# Substitutions in a minibinder against a Jorgensenbacteria hydrolase

The target is a Zn-dependent hydrolase of the beta-lactamase fold-like protein from Candidatus Jorgensenbacteria.

Target sequence: MVINWYGENYFKIQSGKLVVLIDPTNNRALRGADLIISTQPASLIYEHPAEKKQFWVEHQGEYEFSGIFIQGWRTDSQEGKEKTIYQLIWEDIKIAVFGYLTKETKEIKEVVVPEIKGSDIIIASPELNDLIKTLKPKIFIPSLVDSKSLPSKLSKILGNIKINPEEKLVIKKKDLDGIFNLTIKCLNY

Starting binder: MKKRALVRISEEGDQIVLRQRIYGPKNKPKEIIFQLPEDPDDEEADRELQRVLRDFYREADELERQ

The predicted pose of the binder on its target:
């Protein structure tokens, strides 16, 4: 499994021939995607380049596509937009995606956290640091940050740790078995 | 557990099955079956799928507000 970041909450997750995008903000990888997940109402004006079937997930619910299981939970609006938190289970790896959420609410703590407990990877804003510490993923991938300020901002929020931003994350289920403490994987874009 | 997932969508062979679980004693589960085209590059079929999905999501939002 390979995870790339294209800024904000725009991620690509790829394994084999399957390509999943999260919150695309441009057409960079859009044509090649099999599955597109929207955590909030999209403002992307680019039409689907219908060269292949693409499946859009944009609502809370349960989804099953080509061995990828997805569950979504709608939350109260933040910044005037309804948000959806997703968990993907793909190749026995559990990935939670918090999208553009920057505030932890009672609904998130009481409804969503119990459902996504045991996620291996969390993709979220560092502003949700208390939630991340509660969930104790093996890997945390920061979103909604400036790559230039990543070390300073993360040290302030998550403690004084040395972080070397990487171009991508390459991971298999067995690699997670060797992780006993939270690992922060800052990506470049 | 308090679940709000009214939507379940799955790819089953050559079909997309859209299931809507209606919370309440008077309502029945709703199911829509969309047959995938033989040509995966069929633009008209893709536009129809997107239309069906959008309408299905809109109906689910309306039910969740009740």

All structures and outcomes here were computed, and none was measured.

## Lys3 to Tyr, Val7 to Ile

Putting tyrosine in place of the binder's Lys3 and isoleucine in place of Val7 appeared to enhance binding in the model. Ile7, on the first strand, kept valine's backbone hydrogen bond to the target's Glu62 but packed against His59 instead of Tyr63. Loop residue 3 traded a glancing contact with the target's Glu115 for one with Gln60, and the binder's Arg8 gained a salt bridge to Glu62. Either substitution could have helped, and this variant became the parent, the design on which further changes were made.

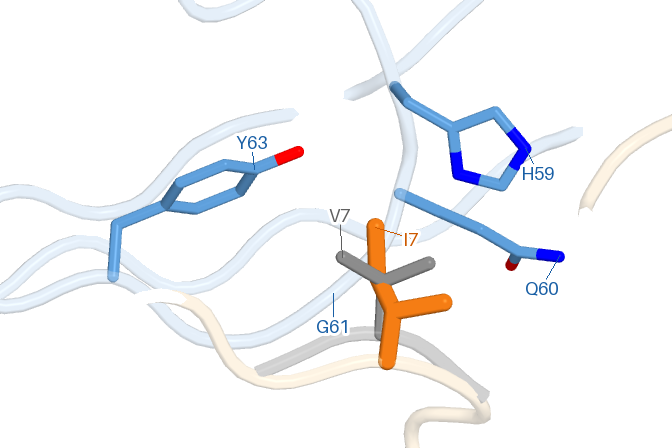
Isoleucine (orange) in place of Val7 (gray), with the target's His59, Gln60, Gly61 and Tyr63 in blue. Dashes in these pictures mark polar contacts in a single prediction; some don't hold up in repeat predictions, and the text doesn't count them.

## Lys2 to Arg, Glu11 to Asn

The variant with arginine in place of Lys2 and asparagine in place of Glu11 was modelled as a far weaker binder. It could not be placed reliably on the target. Lys2 had made no lasting contact, whereas Glu11, on the first strand, had hydrogen-bonded to the target's Glu64 backbone and Ser66 and packed against Phe65. Shorter, neutral asparagine may not have sustained that arrangement.

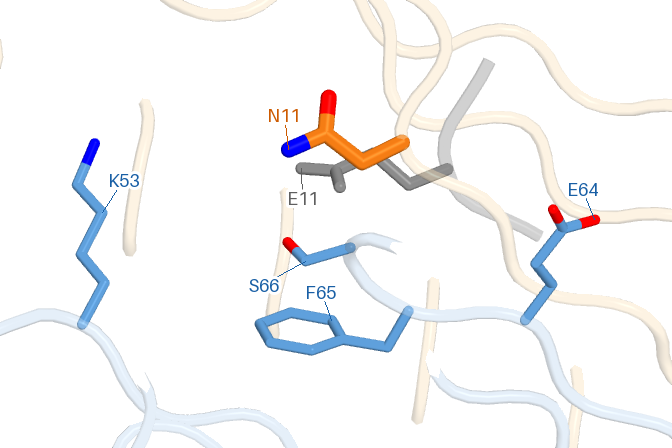
Asparagine in place of Glu11, with the target's Lys53, Glu64, Phe65 and Ser66.

## Ala5 to His, Pro40 to Tyr, Tyr57 to His

With histidine in place of both Ala5 and Tyr57, and tyrosine in place of Pro40, predicted binding was much weaker than the parent's. No trustworthy complex emerged. Ala5 had rested against the target's Gly61, and Pro40 had grazed Lys53. Tyr57, on the helix, had hydrogen-bonded to the target's Trp56 backbone and packed against Glu58, His59 and Tyr63, so it seemingly had the most to lose.

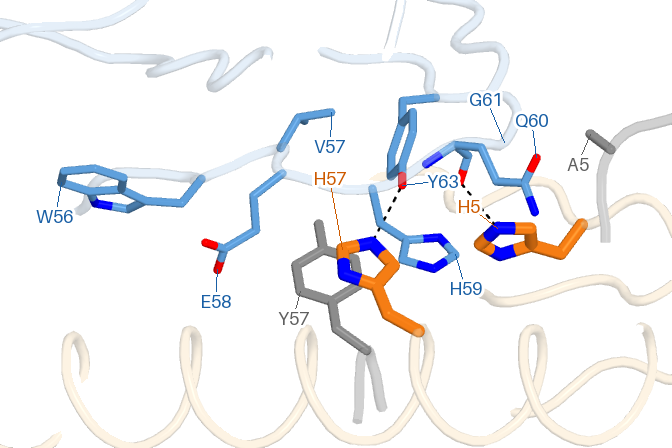
Histidines in place of Tyr57 and Ala5, with the target's Trp56 through Gly61 and Tyr63.

## Glu43 to Pro, Glu64 to Ala

Proline in place of Glu43, with alanine in place of Glu64, was predicted to harm binding. Pro43 still packed against the target's Ala50, although proline can strain a helix. Further along that helix, Ala64 lost glutamate's hydrogen bond to the target's Gln60 and its salt bridge to Arg74, a plausible cost.

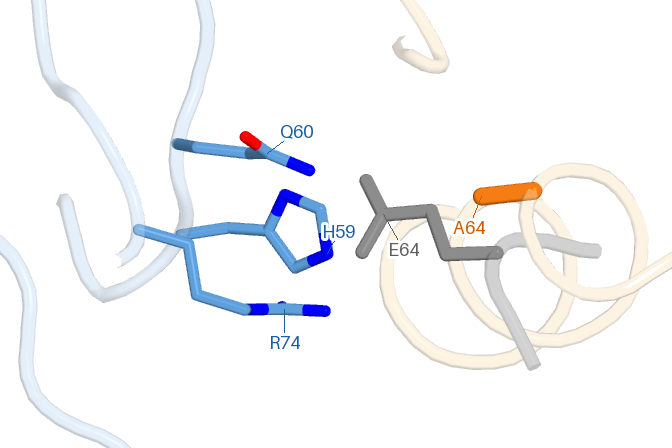
Alanine in place of the binder's Glu64, with the target's His59, Gln60 and Arg74.

## Tyr3 to Ile, Arg21 to Lys, Glu64 to Ser

Computed affinity was lower with isoleucine in place of Tyr3, lysine in place of Arg21 and serine in place of Glu64. Ile3 held no contact, and Lys21, on the second strand, only brushed the target's Glu62, where arginine had formed a salt bridge. Ser64 hydrogen-bonded to the target's Arg74 but offered no charge and missed Gln60. Losing two salt bridges may explain the decline.

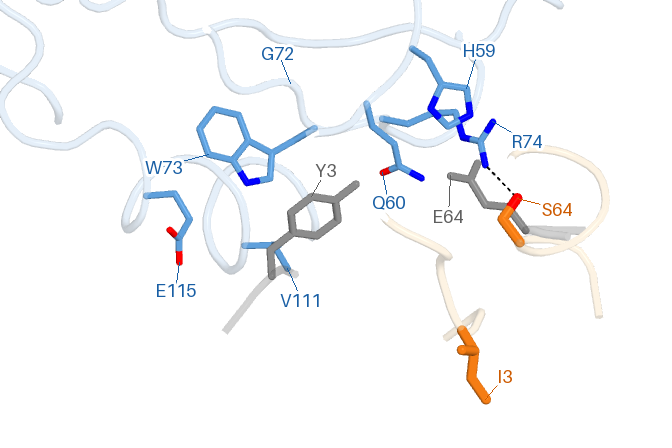
Serine and isoleucine in place of the binder's Glu64 and Tyr3, with target residues including Gln60, Trp73 and Arg74.

## Lys2 to Arg, Ala5 to Val, Asp46 to Asn

Arginine in place of Lys2, valine in place of Ala5 and asparagine in place of Asp46 appeared to enhance modelled binding greatly. On the helix, Asp46 had hydrogen-bonded to the target's His48. Asn46 instead packed against Ala50 and Lys52 and bonded to their backbones, perhaps because an amide can donate hydrogen bonds as well as accept them. Val5 made a backbone hydrogen bond to the target's Gln60, and the binder's Tyr3 settled against Gln60 and Arg74. The salt bridge from the binder's Arg21 disappeared, as did the hydrogen bond from its Glu64.

No single substitution could be credited. Arg2 made no lasting contact, and its presence here pointed to Asn11 as the earlier problem. This variant became the parent.

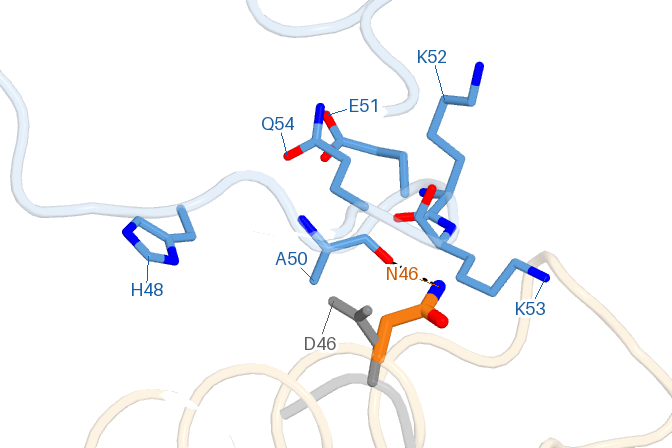
Asparagine in place of Asp46, with the target's His48 and Ala50 through Gln54.

## Tyr57 to Leu, Asp61 to Glu

Leucine in place of Tyr57, with glutamate in place of Asp61, gave a far weaker binder in the model. Glu61 preserved aspartate's hydrogen bond to the target's His59 and salt bridge to Arg74. Leu57 kept only the packing against His59. Like the histidine variant, this suggested that the site suited tyrosine's broad ring and far-reaching hydroxyl.

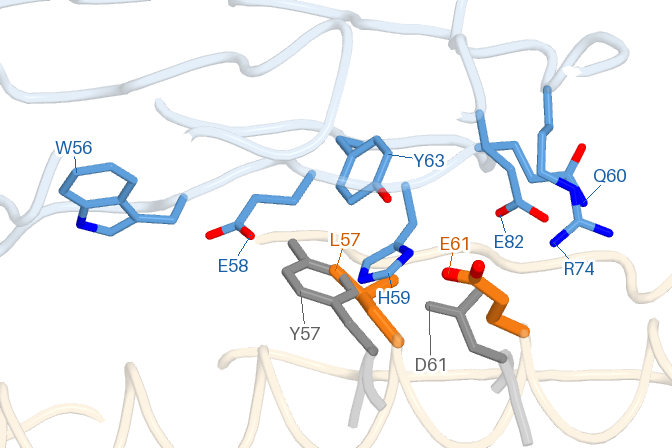
Leucine and glutamate in place of Tyr57 and Asp61, with target residues including Trp56, His59, Tyr63 and Arg74.

## Ser10 to Asn, Glu43 to Asp

With asparagine in place of Ser10 and aspartate in place of Glu43, predicted binding fell far below the parent's. The model found no convincing placement. Ser10, on the first strand, had only skimmed the target's Glu64, while Glu43 had packed against Ala50 and Glu51. Aspartate is shorter and less suited to helices, but these modest contacts did not explain so large a drop.

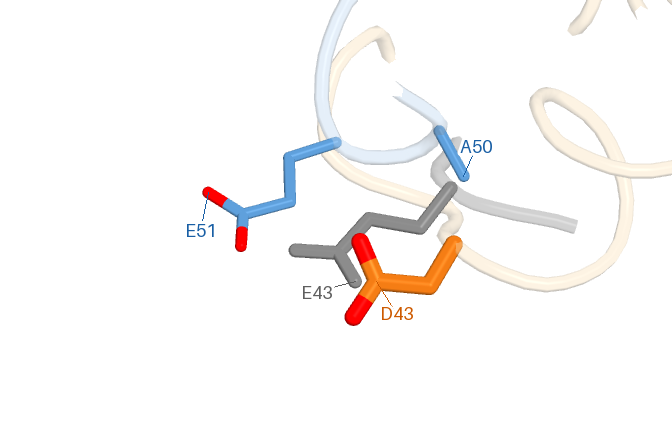
Aspartate in place of Glu43, with the target's Ala50 and Glu51.

## Ile9 to Tyr, Pro40 to Asp

Tyrosine in place of Ile9, with aspartate in place of Pro40, was computed to be very harmful to binding. Ile9 had packed against the target's Tyr63 and made backbone hydrogen bonds with Glu62 and Glu64. Tyr9 lost those bonds and lay against Phe55, Glu64 and Phe65, as though its bulk had pried the paired strands apart. Asp40 retained proline's backbone bond to the target's Lys53.

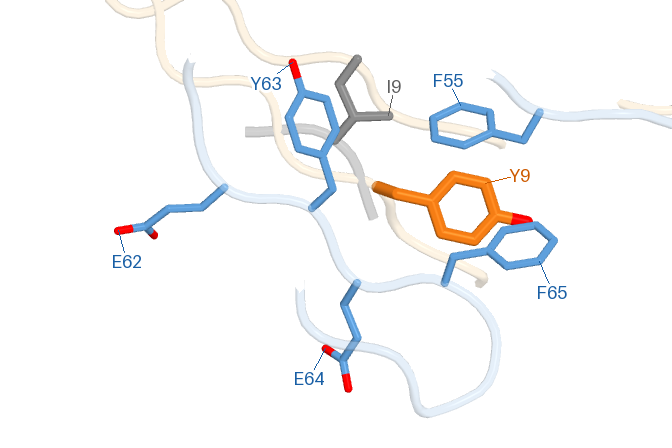
Tyrosine in place of Ile9, with the target's Phe55 and Glu62 through Phe65.

## Leu6 to Phe, Ile9 to Gly, Leu36 to Val

Expected affinity was much lower with phenylalanine in place of Leu6, glycine in place of Ile9 and valine in place of Leu36. The binder shifted, although Phe6 gained packing against the target's Gly61 and Glu62, and Val36 against Lys53. Gly9 kept both backbone bonds but had no side chain to meet the target's Tyr63. Position 9 thus seemed to need a medium-sized hydrophobic group.

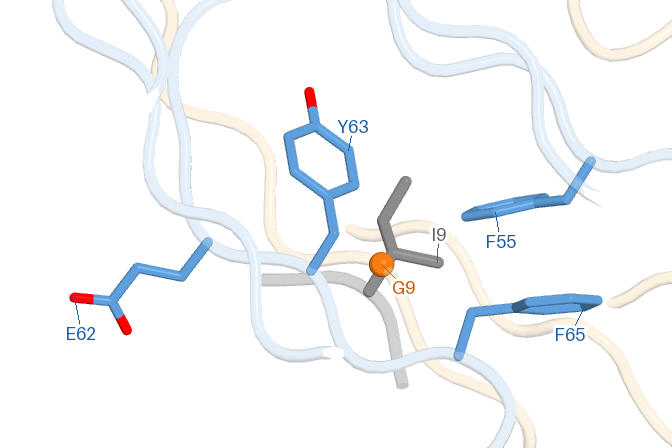
Glycine in place of Ile9, with the target's Phe55, Glu62, Tyr63 and Phe65.

## Leu6 to Phe, Pro40 to Asp, Leu49 to Phe

Phenylalanine in place of both Leu6 and Leu49, with aspartate in place of Pro40, appeared to impair modelled binding. Phe6 again met the target's Gly61 and Glu62, and Phe49, on the helix, packed against Lys53 and Phe55. However, loop residue 40 lost its backbone bond to Lys53, and the binder's Ile7 and Arg8 lost packing against Gln60 and Glu62. The added aromatic contacts apparently did not compensate.

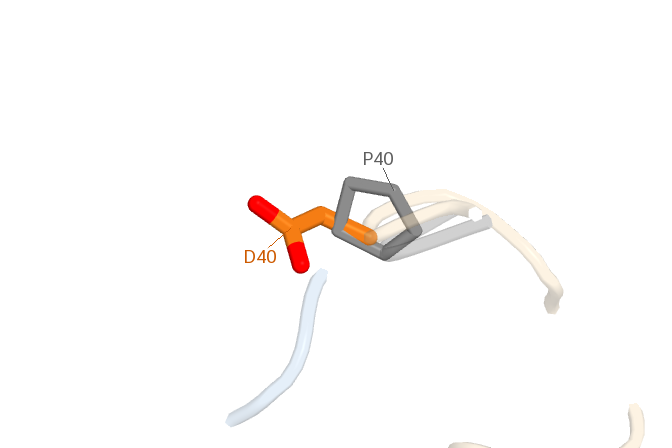
Aspartate in place of Pro40, with no target residue near enough to draw.

## Met1 to Asn, Glu43 to Trp

The variant with asparagine in place of Met1 and tryptophan in place of Glu43 was a weaker binder in the prediction. Asn1 gave up methionine's packing against the target's Glu107, and the binder's nearby Tyr3 lost contacts with Gln60, Trp73 and Arg74. Despite its size, Trp43 merely grazed the target's Ala50. Either site could have been responsible.

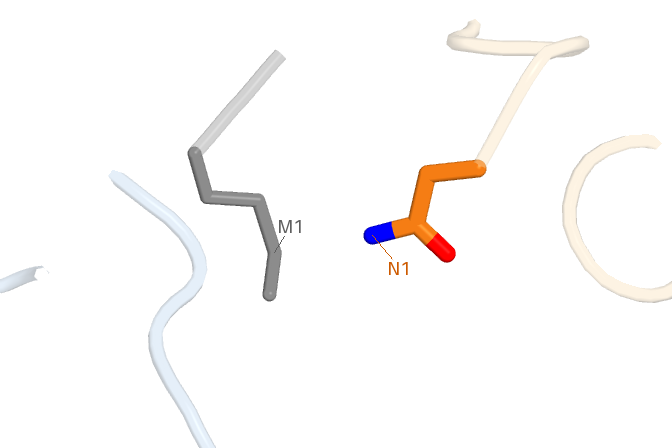
Asparagine in place of Met1, with the parent laid onto the variant's pose and no target residue near enough to draw.

## Ile7 to Thr, Leu49 to Trp, Leu53 to Glu

Threonine in place of Ile7, tryptophan in place of Leu49 and glutamate in place of Leu53 left predicted binding far weaker than the parent's. The complex could not be modelled with confidence. Smaller, polar threonine may have fitted the target's His59 and Gln60 less well than isoleucine. Both helix leucines had made only light target contacts, so added bulk and charge there might instead have disturbed the binder's fold.

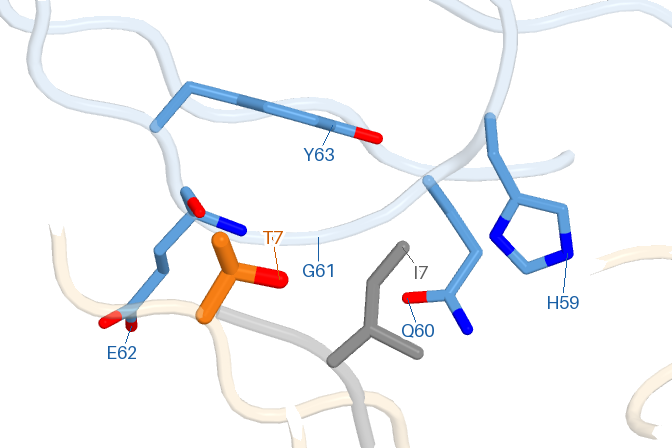
Threonine in place of Ile7, laid onto the parent's pose, with the target's His59 through Tyr63.

## Ile7 to Met, Ala60 to Asn, Glu64 to Tyr

Methionine in place of Ile7, asparagine in place of Ala60 and tyrosine in place of Glu64 were together predicted to harm binding severely. Met7 kept its backbone bond but exchanged packing on the target's Gln60 for Tyr63, and Asn60 lost alanine's light touch on His59. Tyr64 packed against the target's Gln60 and Arg74 while the binder's Tyr3 lost its packing on both, suggesting that the two rings competed.

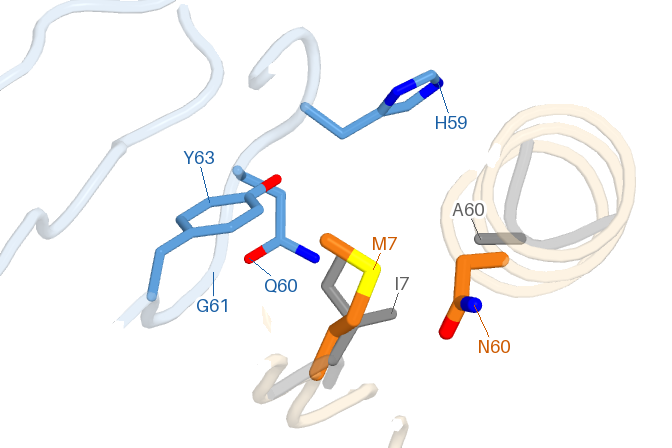
Methionine and asparagine in place of Ile7 and Ala60, with the target's His59, Gln60, Gly61 and Tyr63.

## Tyr3 to Gln, Arg54 to Leu, Glu64 to Val

Computed affinity was lower with glutamine in place of Tyr3, leucine in place of Arg54 and valine in place of Glu64. Gln3 hydrogen-bonded to the target's Gln60 but lost the ring's contacts with Trp73 and Arg74, a likely cost. Neither Leu54 nor Val64 held a target contact, though their predecessors had offered little in this parent. The binder's Pro40 and Asn46 also lost bonds to the target's Lys53 and Lys52 backbones.

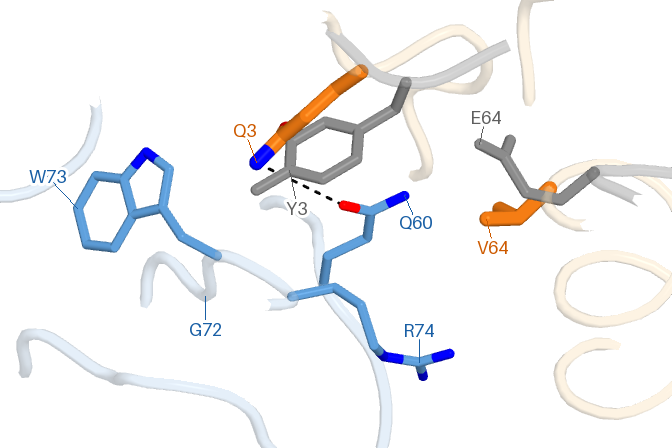
Glutamine and valine in place of the binder's Tyr3 and Glu64, with the target's Gln60, Gly72, Trp73 and Arg74.

## What the target wants

The best design carried Arg2, Tyr3, Val5, Ile7 and Asn46, and was predicted to bind far better than the starting binder.

Final binder: MRYRVLIRISEEGDQIVLRQRIYGPKNKPKEIIFQLPEDPDDEEANRELQRVLRDFYREADELERQ

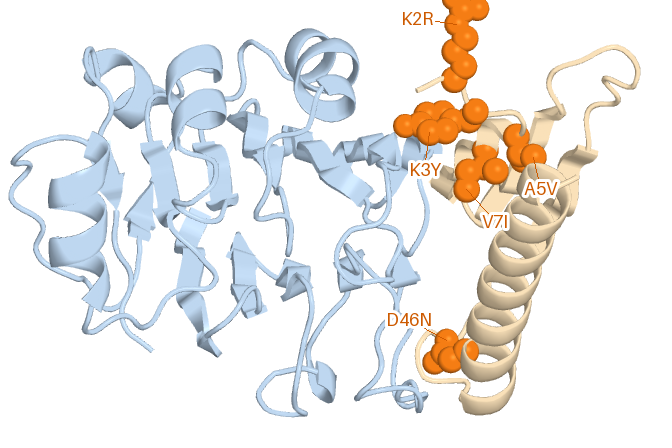
The final complex, with the target pale blue, the binder pale orange and the substituted side chains as orange spheres.

Substitutions always came in groups, so preferences at single positions are inferences. The predictions favor a binder strand paired with the target's Glu62 to Glu64, with branched hydrophobic side chains at 7 and 9 and glutamate at 11 reaching Lys53 and Ser66. Ahead of that strand, they favor tyrosine at 3 against the target's Gln60, Trp73 and Arg74.

On the helix, they favor an amide at 46 for the target's Ala50 and Lys52 backbones, Gln50 for its His48 and Gln54, tyrosine at 57 spanning Trp56 to Tyr63, and an acid at 61 for His59 and Arg74.

They disfavor very large or absent side chains at binder position 9, smaller ones at 57, and a second aromatic ring crowding Tyr3. Every variant that replaced the binder's Pro40, Glu43 or Glu64 also fared worse. Extra packing was no guarantee of better predicted binding, especially when backbone hydrogen bonds were lost along the way.